The target is a bacterial histidine kinase.

Target sequence: MSELRELARGIHPAILTEEGLGAAVESAAGRSAVPVQVHIDLNGRMPEPVEATAYFVVTESLANVAKYAHASSVRVEVARRDGTLHVEVSDDGQGGADIGRGSGLRGLEDRVAAVGGRLRIESPMGNGTRVVAEIPSDA

Starting nanobody, numbered sequentially along the chain: QVQLVESGGGLVRTGGSLRLSCAASGSIDGGFFMKWYRQAPGLQREWIATIRSNGEPFYASSVEGRFTGSRENEETVYLYLNNLEPEDTAVYYCEVKLMSTWDSYWGQGTQVTVSS

In silico complex, binder last:
Amino acid sequence: MSELRELARGIHPAILTEEGLGAAVESAAGRSAVPVQVHIDLNGRMPEPVEATAYFVVTESLANVAKYAHASSVRVEVARRDGTLHVEVSDDGQGGADIGRGSGLRGLEDRVAAVGGRLRIESPMGNGTRVVAEIPSDA
Amino acid sequence: QVQLVESGGGLVRTGGSLRLSCAASGSIDGGFFMKWYRQAPGLQREWIATIRSNGEPFYASSVEGRFTGSRENEETVYLYLNNLEPEDTAVYYCEVKLMSTWDSYWGQGTQVTVSS
Repeated sequence: MSELRELARGIHPAILTEEGLGAAVESAAGRSAVPVQVHIDLNGRMPEPVEATAYFVVTESLANVAKYAHASSVRVEVARRDGTLHVEVSDDGQGGADIGRGSGLRGLEDRVAAVGGRLRIESPMGNGTRVVAEIPSDA
Repeated sequence: QVQLVESGGGLVRTGGSLRLSCAASGSIDGGFFMKWYRQAPGLQREWIATIRSNGEPFYASSVEGRFTGSRENEETVYLYLNNLEPEDTAVYYCEVKLMSTWDSYWGQGTQVTVSS
């Protein structure tokens, strides 16, 4: 239940559980004030911690875009490849994001690491922000 | 692949103006944004402007108020350089960043020289 609170911003936990990660990501993207291009390439379901973590990466990244990026467009990709779930959120905003700050990025990195994944963030000034999580997707 | 051609550089007096252009060729899915950099002799390449995928520009503080970026169409952006000073002398580069792949493509650069 604490996970639900961590996902609380615009989160629909039932849609994730009942309809899967792809539907949940599309729903979150549809709520974004900044236009989002969504690419979903998933086959079947994954363990709940994997799906929840991926959803958390997307929702936290979209929240950061809304608050800080001054972006005109966002791209979200969620794809499962070779036992790895690739989650990527990128924007055309100002860049300059820092992982260790109060933007939620520290919590994001910790959450991804807890499921054995790795998080990378690229945000040079003027270059937009790219958040990439790679998460082992099976038991 | 995306190819870029910059043009519009040249020699201009202090206080003068130039218009640089960057033309991209190739198929681009999912949007892209274009950036302008410059590199003066002996210095690192400096980001100076970004034109977002919707055409809105934003600038480095060093050029804000004097330079204006715009998008003409999907494939071409401009950078208007006004009130040029000798310290603006540099090779100016265009970069295209694809949002679908996060790949970057660079042009060859165009020389701007500002004489006193």

All structures and binding effects described here were computed, not measured.

## Step 1: R52P and S100V

Swapping in R52P in CDR2 and S100V in CDR3 sent computed binding sharply down. The binder's Arg52 had hydrogen-bonded to the backbone of target His70 and rested against Asp92, while its Ser100 made a backbone hydrogen bond to target Arg75. The variant could not be placed reliably. Proline cannot replace arginine's bond and may have distorted the loop, though either swap could be responsible. The starting design remained the current lead.

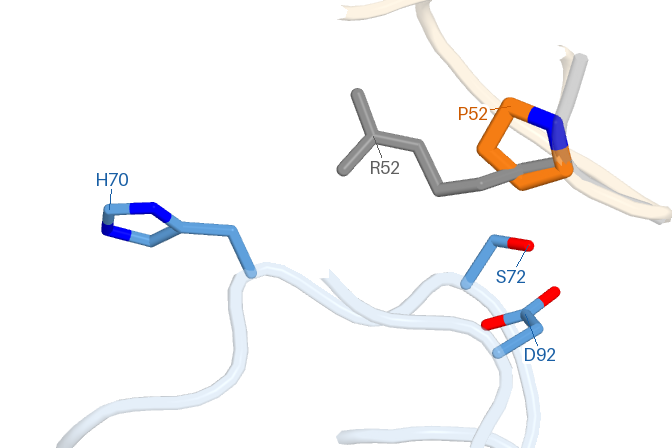
R52P beside target His70, Ser72 and Asp92, with the old side chain gray, the new one orange and target residues blue. Dashes in these pictures mark polar contacts in a single prediction; the text follows the consensus of the predictions, so the two can differ.

## Step 2: G31F and M99L

G31F in CDR1 and M99L in CDR3 were together expected to enhance affinity. Gly31 had made no lasting contact, whereas the phenylalanine ring reached target strand residues Gln37 and Ser73. Leu99 kept methionine's contacts with target Val74 and Asp91, traded Ser73 and Asp92 for Arg75 and Ser90, and bonded to Ser90 through its backbone. Hydrogen bonds also appeared from binder Ser53 to target Ser73 and from binder Trp102 to target Glu122. Fuller coverage of the strands plausibly helped, and both swaps were carried forward.

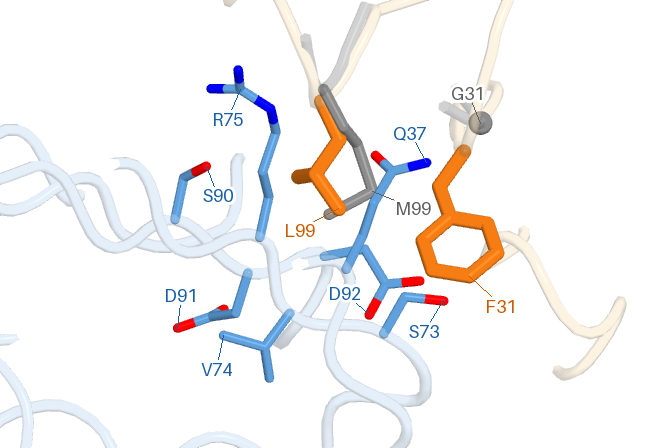
G31F and M99L among target Gln37, Ser73, Val74, Arg75, Ser90 and Asp91.

## Step 3: R52K and S53Y

The CDR2 swaps R52K and S53Y produced a large predicted gain. Lys52 preserved the bond to the target's His70 backbone. Tyr53 gave up serine's side-chain hydrogen bonds, but lay against target Ser73 and used its backbone to bond with Ser72 and Asp92. The binder's Phe31 also gained contacts with target Val36 and Val74 and a backbone bond to Gln37, suggesting that both loops had settled more snugly. This design became the current lead.

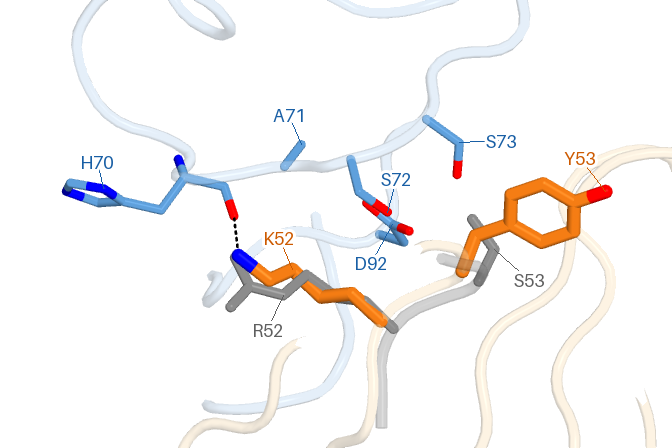
R52K and S53Y near target His70, Ala71, Ser72, Ser73 and Asp92.

## Step 4: F31Y and F58S

With F31Y in CDR1 and F58S in CDR2, the nanobody was predicted to bind far worse. Phe31 had covered target Pro35, Val36, Gln37, Ser73 and Val74, and Phe58 had lain over target Gly93, Gln94 and Gly126. Glycines expose backbone that a flat ring can cover and serine cannot. That loss is a plausible cause, but no dependable model emerged, and the added hydroxyl at position 31 may also have mattered.

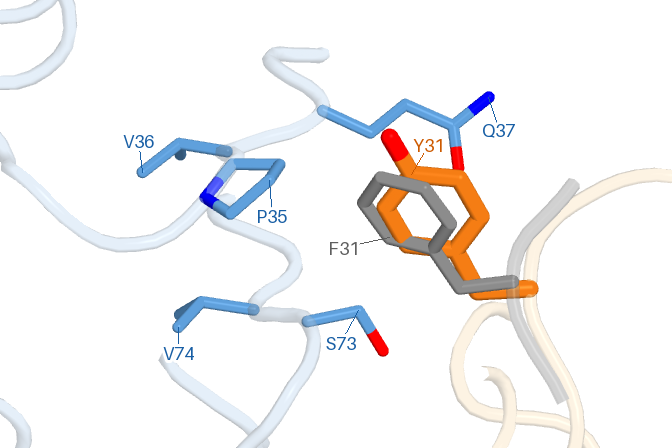
F31Y with target Pro35, Val36, Gln37, Ser73 and Val74.

## Step 5: L99I and W102F

L99I and W102F, both in CDR3, were expected to hurt greatly. Trp102 had spanned target Ser90, Gly128, Thr129 and Arg130 while hydrogen-bonding to Glu122. Phenylalanine is smaller and lacks that donor, and isoleucine branches closer to the backbone than leucine. Either could have spoiled the fit, although the new arrangement was too uncertain to tell.

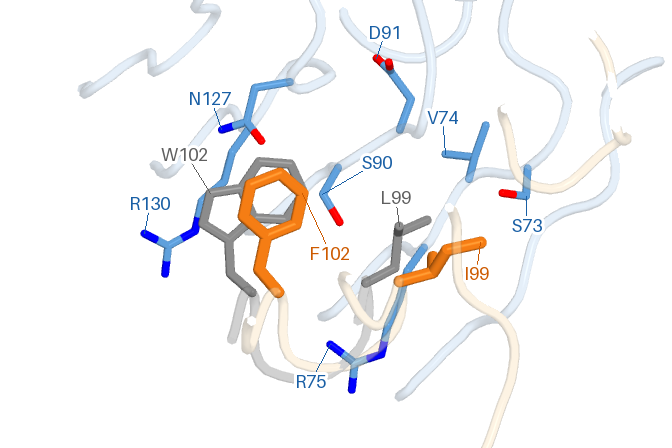
L99I and W102F laid onto the earlier design's pose, near target Val74, Arg75, Ser90 and Arg130.

## Step 6: F31G and S100R

Computed binding fell steeply with F31G and S100R. Returning to glycine removed the ring covering the target patch around Val36, while arginine put a positive charge where Ser100 had touched target Arg75. Lost packing and repulsion are both reasonable inferences, but the model gave no trustworthy new contacts.

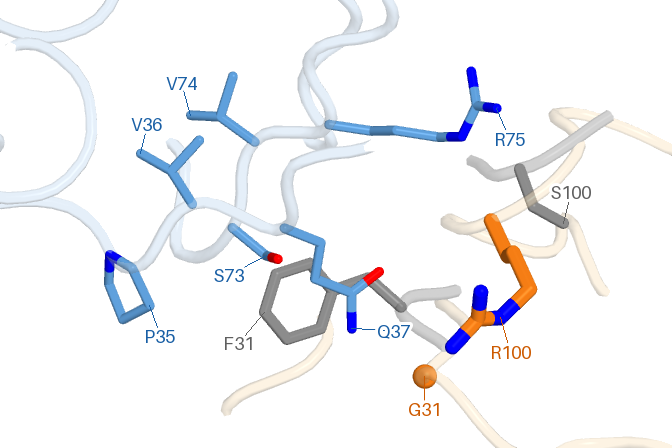
F31G and S100R alongside target Pro35 to Gln37 and Ser73 to Arg75.

## Step 7: Y53L and S100E

Pairing Y53L with S100E brought a large predicted loss. Leu53 retained the backbone bonds to target Ser72 and Asp92 and still touched Ser73. Glu100 likewise kept the backbone bond to target Arg75, whose charge it might have complemented. The contacts do not explain this result.

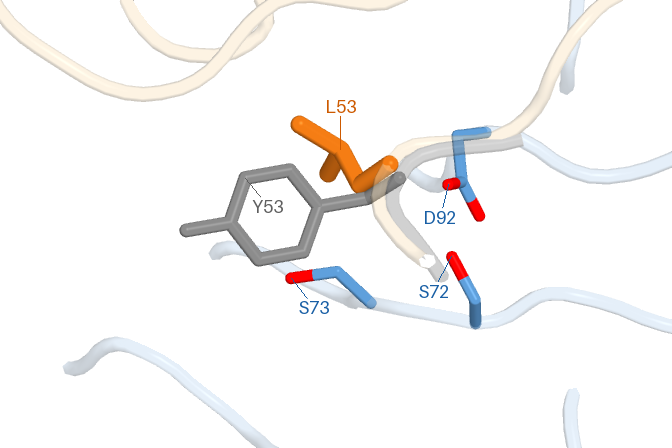
Y53L next to target Ser72, Ser73 and Asp92.

## Step 8: K97L and S100D

The CDR3 swaps K97L and S100D were expected to reduce affinity severely. Lys97 had leaned on target Asn127, a polar partner that may suit leucine poorly. Aspartate offered a negative charge near target Arg75, but with no reliable placement there was no evidence of a salt bridge.

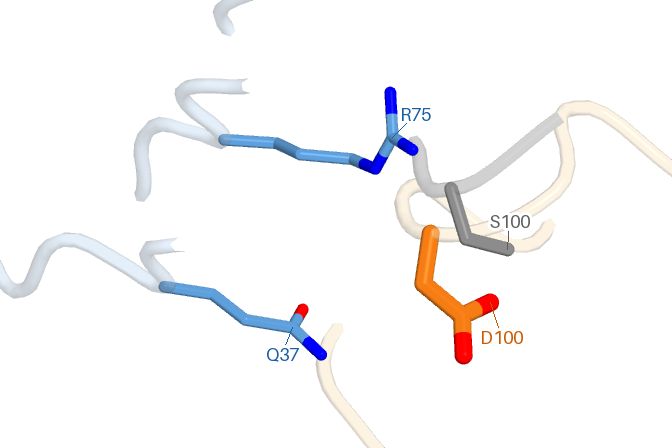
S100D with target Gln37 and Arg75.

## Step 9: F33P and F58L

F33P in CDR1 and F58L in CDR2 drove computed binding far down. Phe33 had bridged target Asp92 and Asn127, and Phe58 had covered the target's glycine-rich loops. The variant's position was unresolved. Removing both rings probably cost flat packing surface, and proline may have strained the backbone.

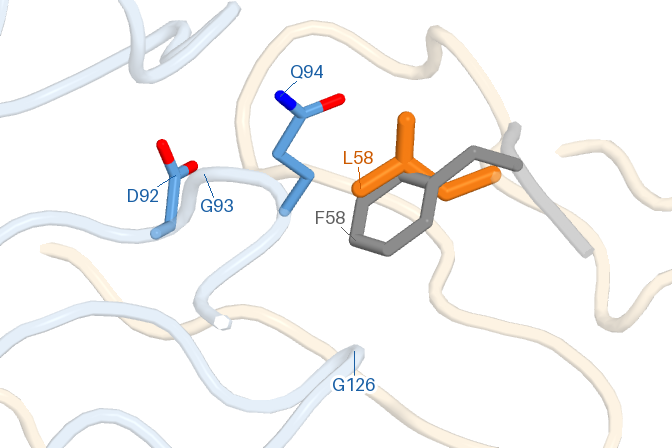
F58L by target Asp92, Gly93, Gln94 and Gly126.

## Step 10: F33W and L99T

A variant carrying F33W and L99T was predicted to bind much worse. Tryptophan may have been too bulky for the site at target Asp92 and Asn127, while threonine offered less nonpolar reach than leucine toward target Val74 and Arg75. No convincing complex was available to check either idea.

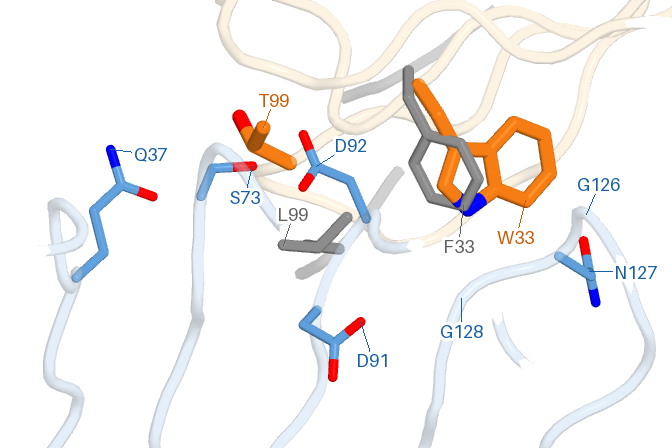
F33W and L99T laid onto the earlier design's pose, near target Ser73, Asp91, Asp92 and Asn127.

## Step 11: G30Y and L99S

G30Y in CDR1 combined with L99S gave a heavy predicted loss. Gly30 had only grazed target Gln37, and the model could not establish where tyrosine would sit. Serine removed most of the side chain that Leu99 had pressed against the target strands, a likely cost. The design from step 3 remained the current lead.

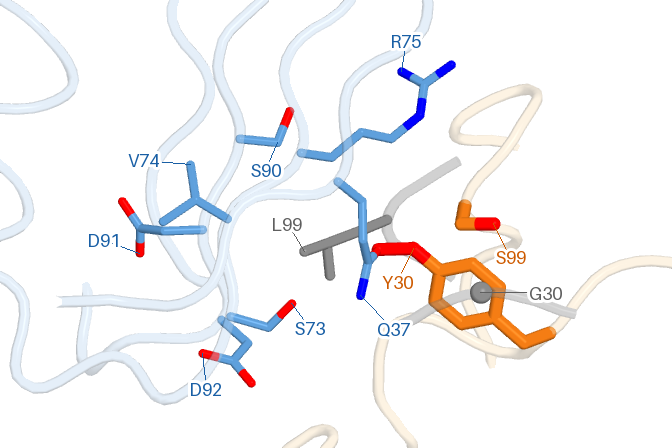
G30Y and L99S with target Gln37, Ser73 to Arg75 and Ser90 to Asp92.

## Step 12: K35G and E56D

With K35G in CDR1 and E56D in CDR2, computed binding went up. Lys35 had hydrogen-bonded to target Asn127, and glycine lost that contact. However, the binder's Tyr37, Glu95 and Lys97 each gained a hydrogen bond to Asn127, so removing lysine may have made room for them. Position 56 made no steady contact before or after, though a contribution cannot be excluded. Both swaps joined the current lead.

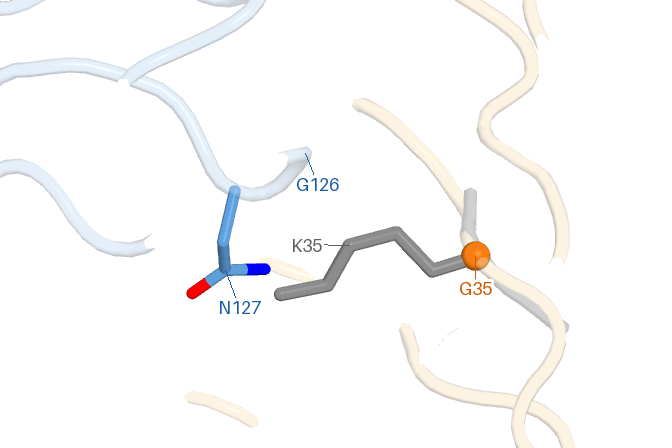
K35G near target Gly126 and Asn127.

## Step 13: F33Q and L99E

F33Q together with L99E was expected to hurt badly. Both replaced nonpolar packing residues with polar ones. Glutamate also brought negative charge to a position that had touched target Asp91. Repulsion is therefore possible, although the variant's contacts could not be determined.

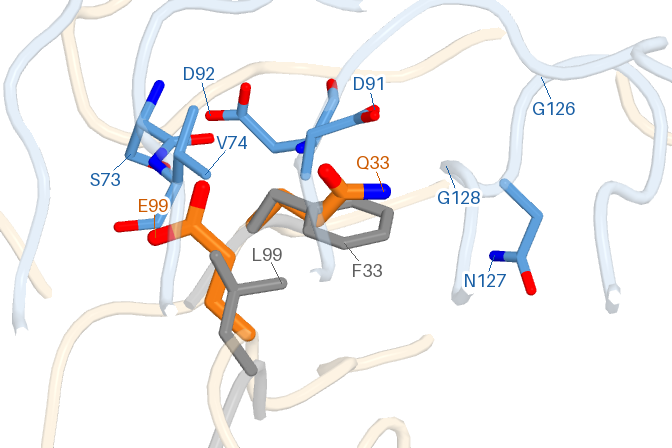
F33Q and L99E laid onto the earlier design's pose, near target Val74, Asp91, Asp92 and Asn127.

## Step 14: F31W and E95G

F31W in CDR1 and E95G in CDR3 led to a large predicted loss. Trp31 stayed on the same patch but lost the contact with target Val74 and the backbone bond to Gln37. Gly95 could not bond to target Asn127, and the binder's Lys97 lost its bond there too. Either disturbance could account for the drop.

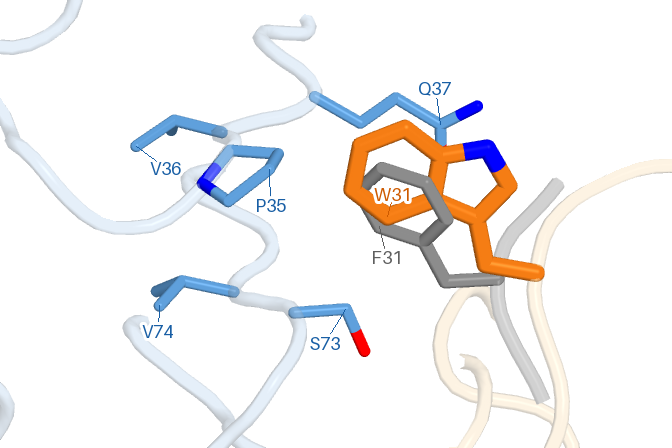
F31W against target Pro35, Val36, Gln37, Ser73 and Val74.

## Step 15: F33W and K52N

After F33W and K52N, the nanobody was predicted to bind far worse. Trp33 lost phenylalanine's hold on target Asp92 and Asn127, and the shorter Asn52 no longer reached target His70. The binder's Phe31 also lost target Val36, Val74 and its bond to Gln37, suggesting that the whole nanobody had shifted.

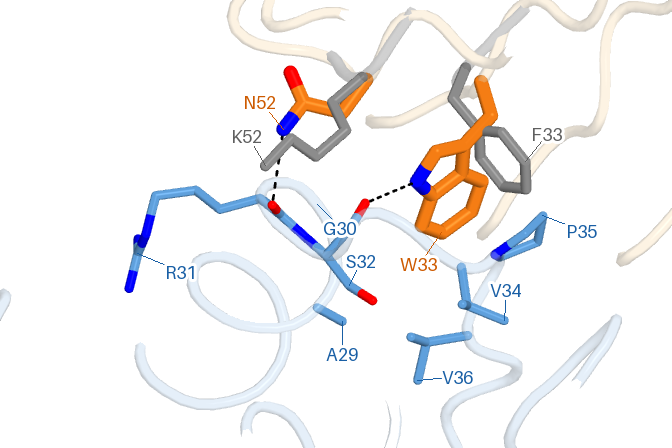
F33W and K52N with the old binder laid onto the new pose, near target Ala29 to Ser32 and Val34 to Val36.

## The resulting design

The best design came from step 12 and carried G31F, K35G, R52K, S53Y, E56D and M99L. It was predicted to bind far better than the start, with a confidently modelled interface.

Final sequence: QVQLVESGGGLVRTGGSLRLSCAASGSIDGFFFMGWYRQAPGLQREWIATIKYNGDPFYASSVEGRFTGSRENEETVYLYLNNLEPEDTAVYYCEVKLLSTWDSYWGQGTQVTVSS

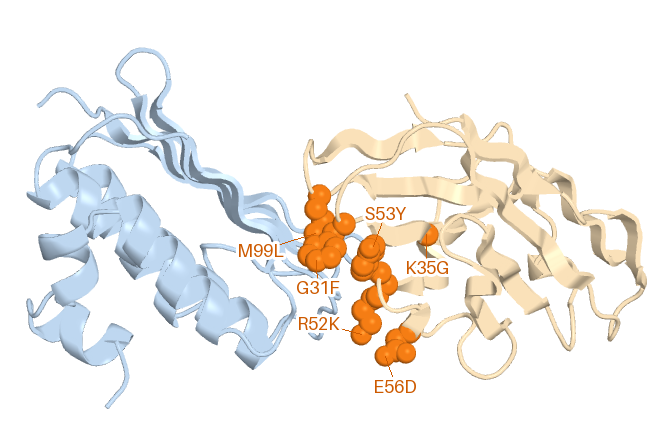
The final complex, with the target pale blue, the binder pale orange and side chains that differ from the start as orange spheres.

The predictions favor a binder that covers this target's strands and loops with well-fitted rings: Phe31 near target Val36, Phe33 between Asp92 and Asn127, Tyr53 on Ser73, Phe58 over Gly93 and Gly126, and Trp102 reaching Glu122. They also favor leucine at binder position 99, serine at 100, and a long donor such as lysine at 52 for the target's His70 backbone. Target Asn127 appears best served by the binder's polar Tyr37, Glu95 and Lys97, with space left at position 35.

Because swaps came in pairs, these individual preferences remain inferences. The predictions argue against proline at binder positions 33 and 52, larger rings at 31 and 33, shrinking the contacting aromatics, polar residues at 99 and charges at 100.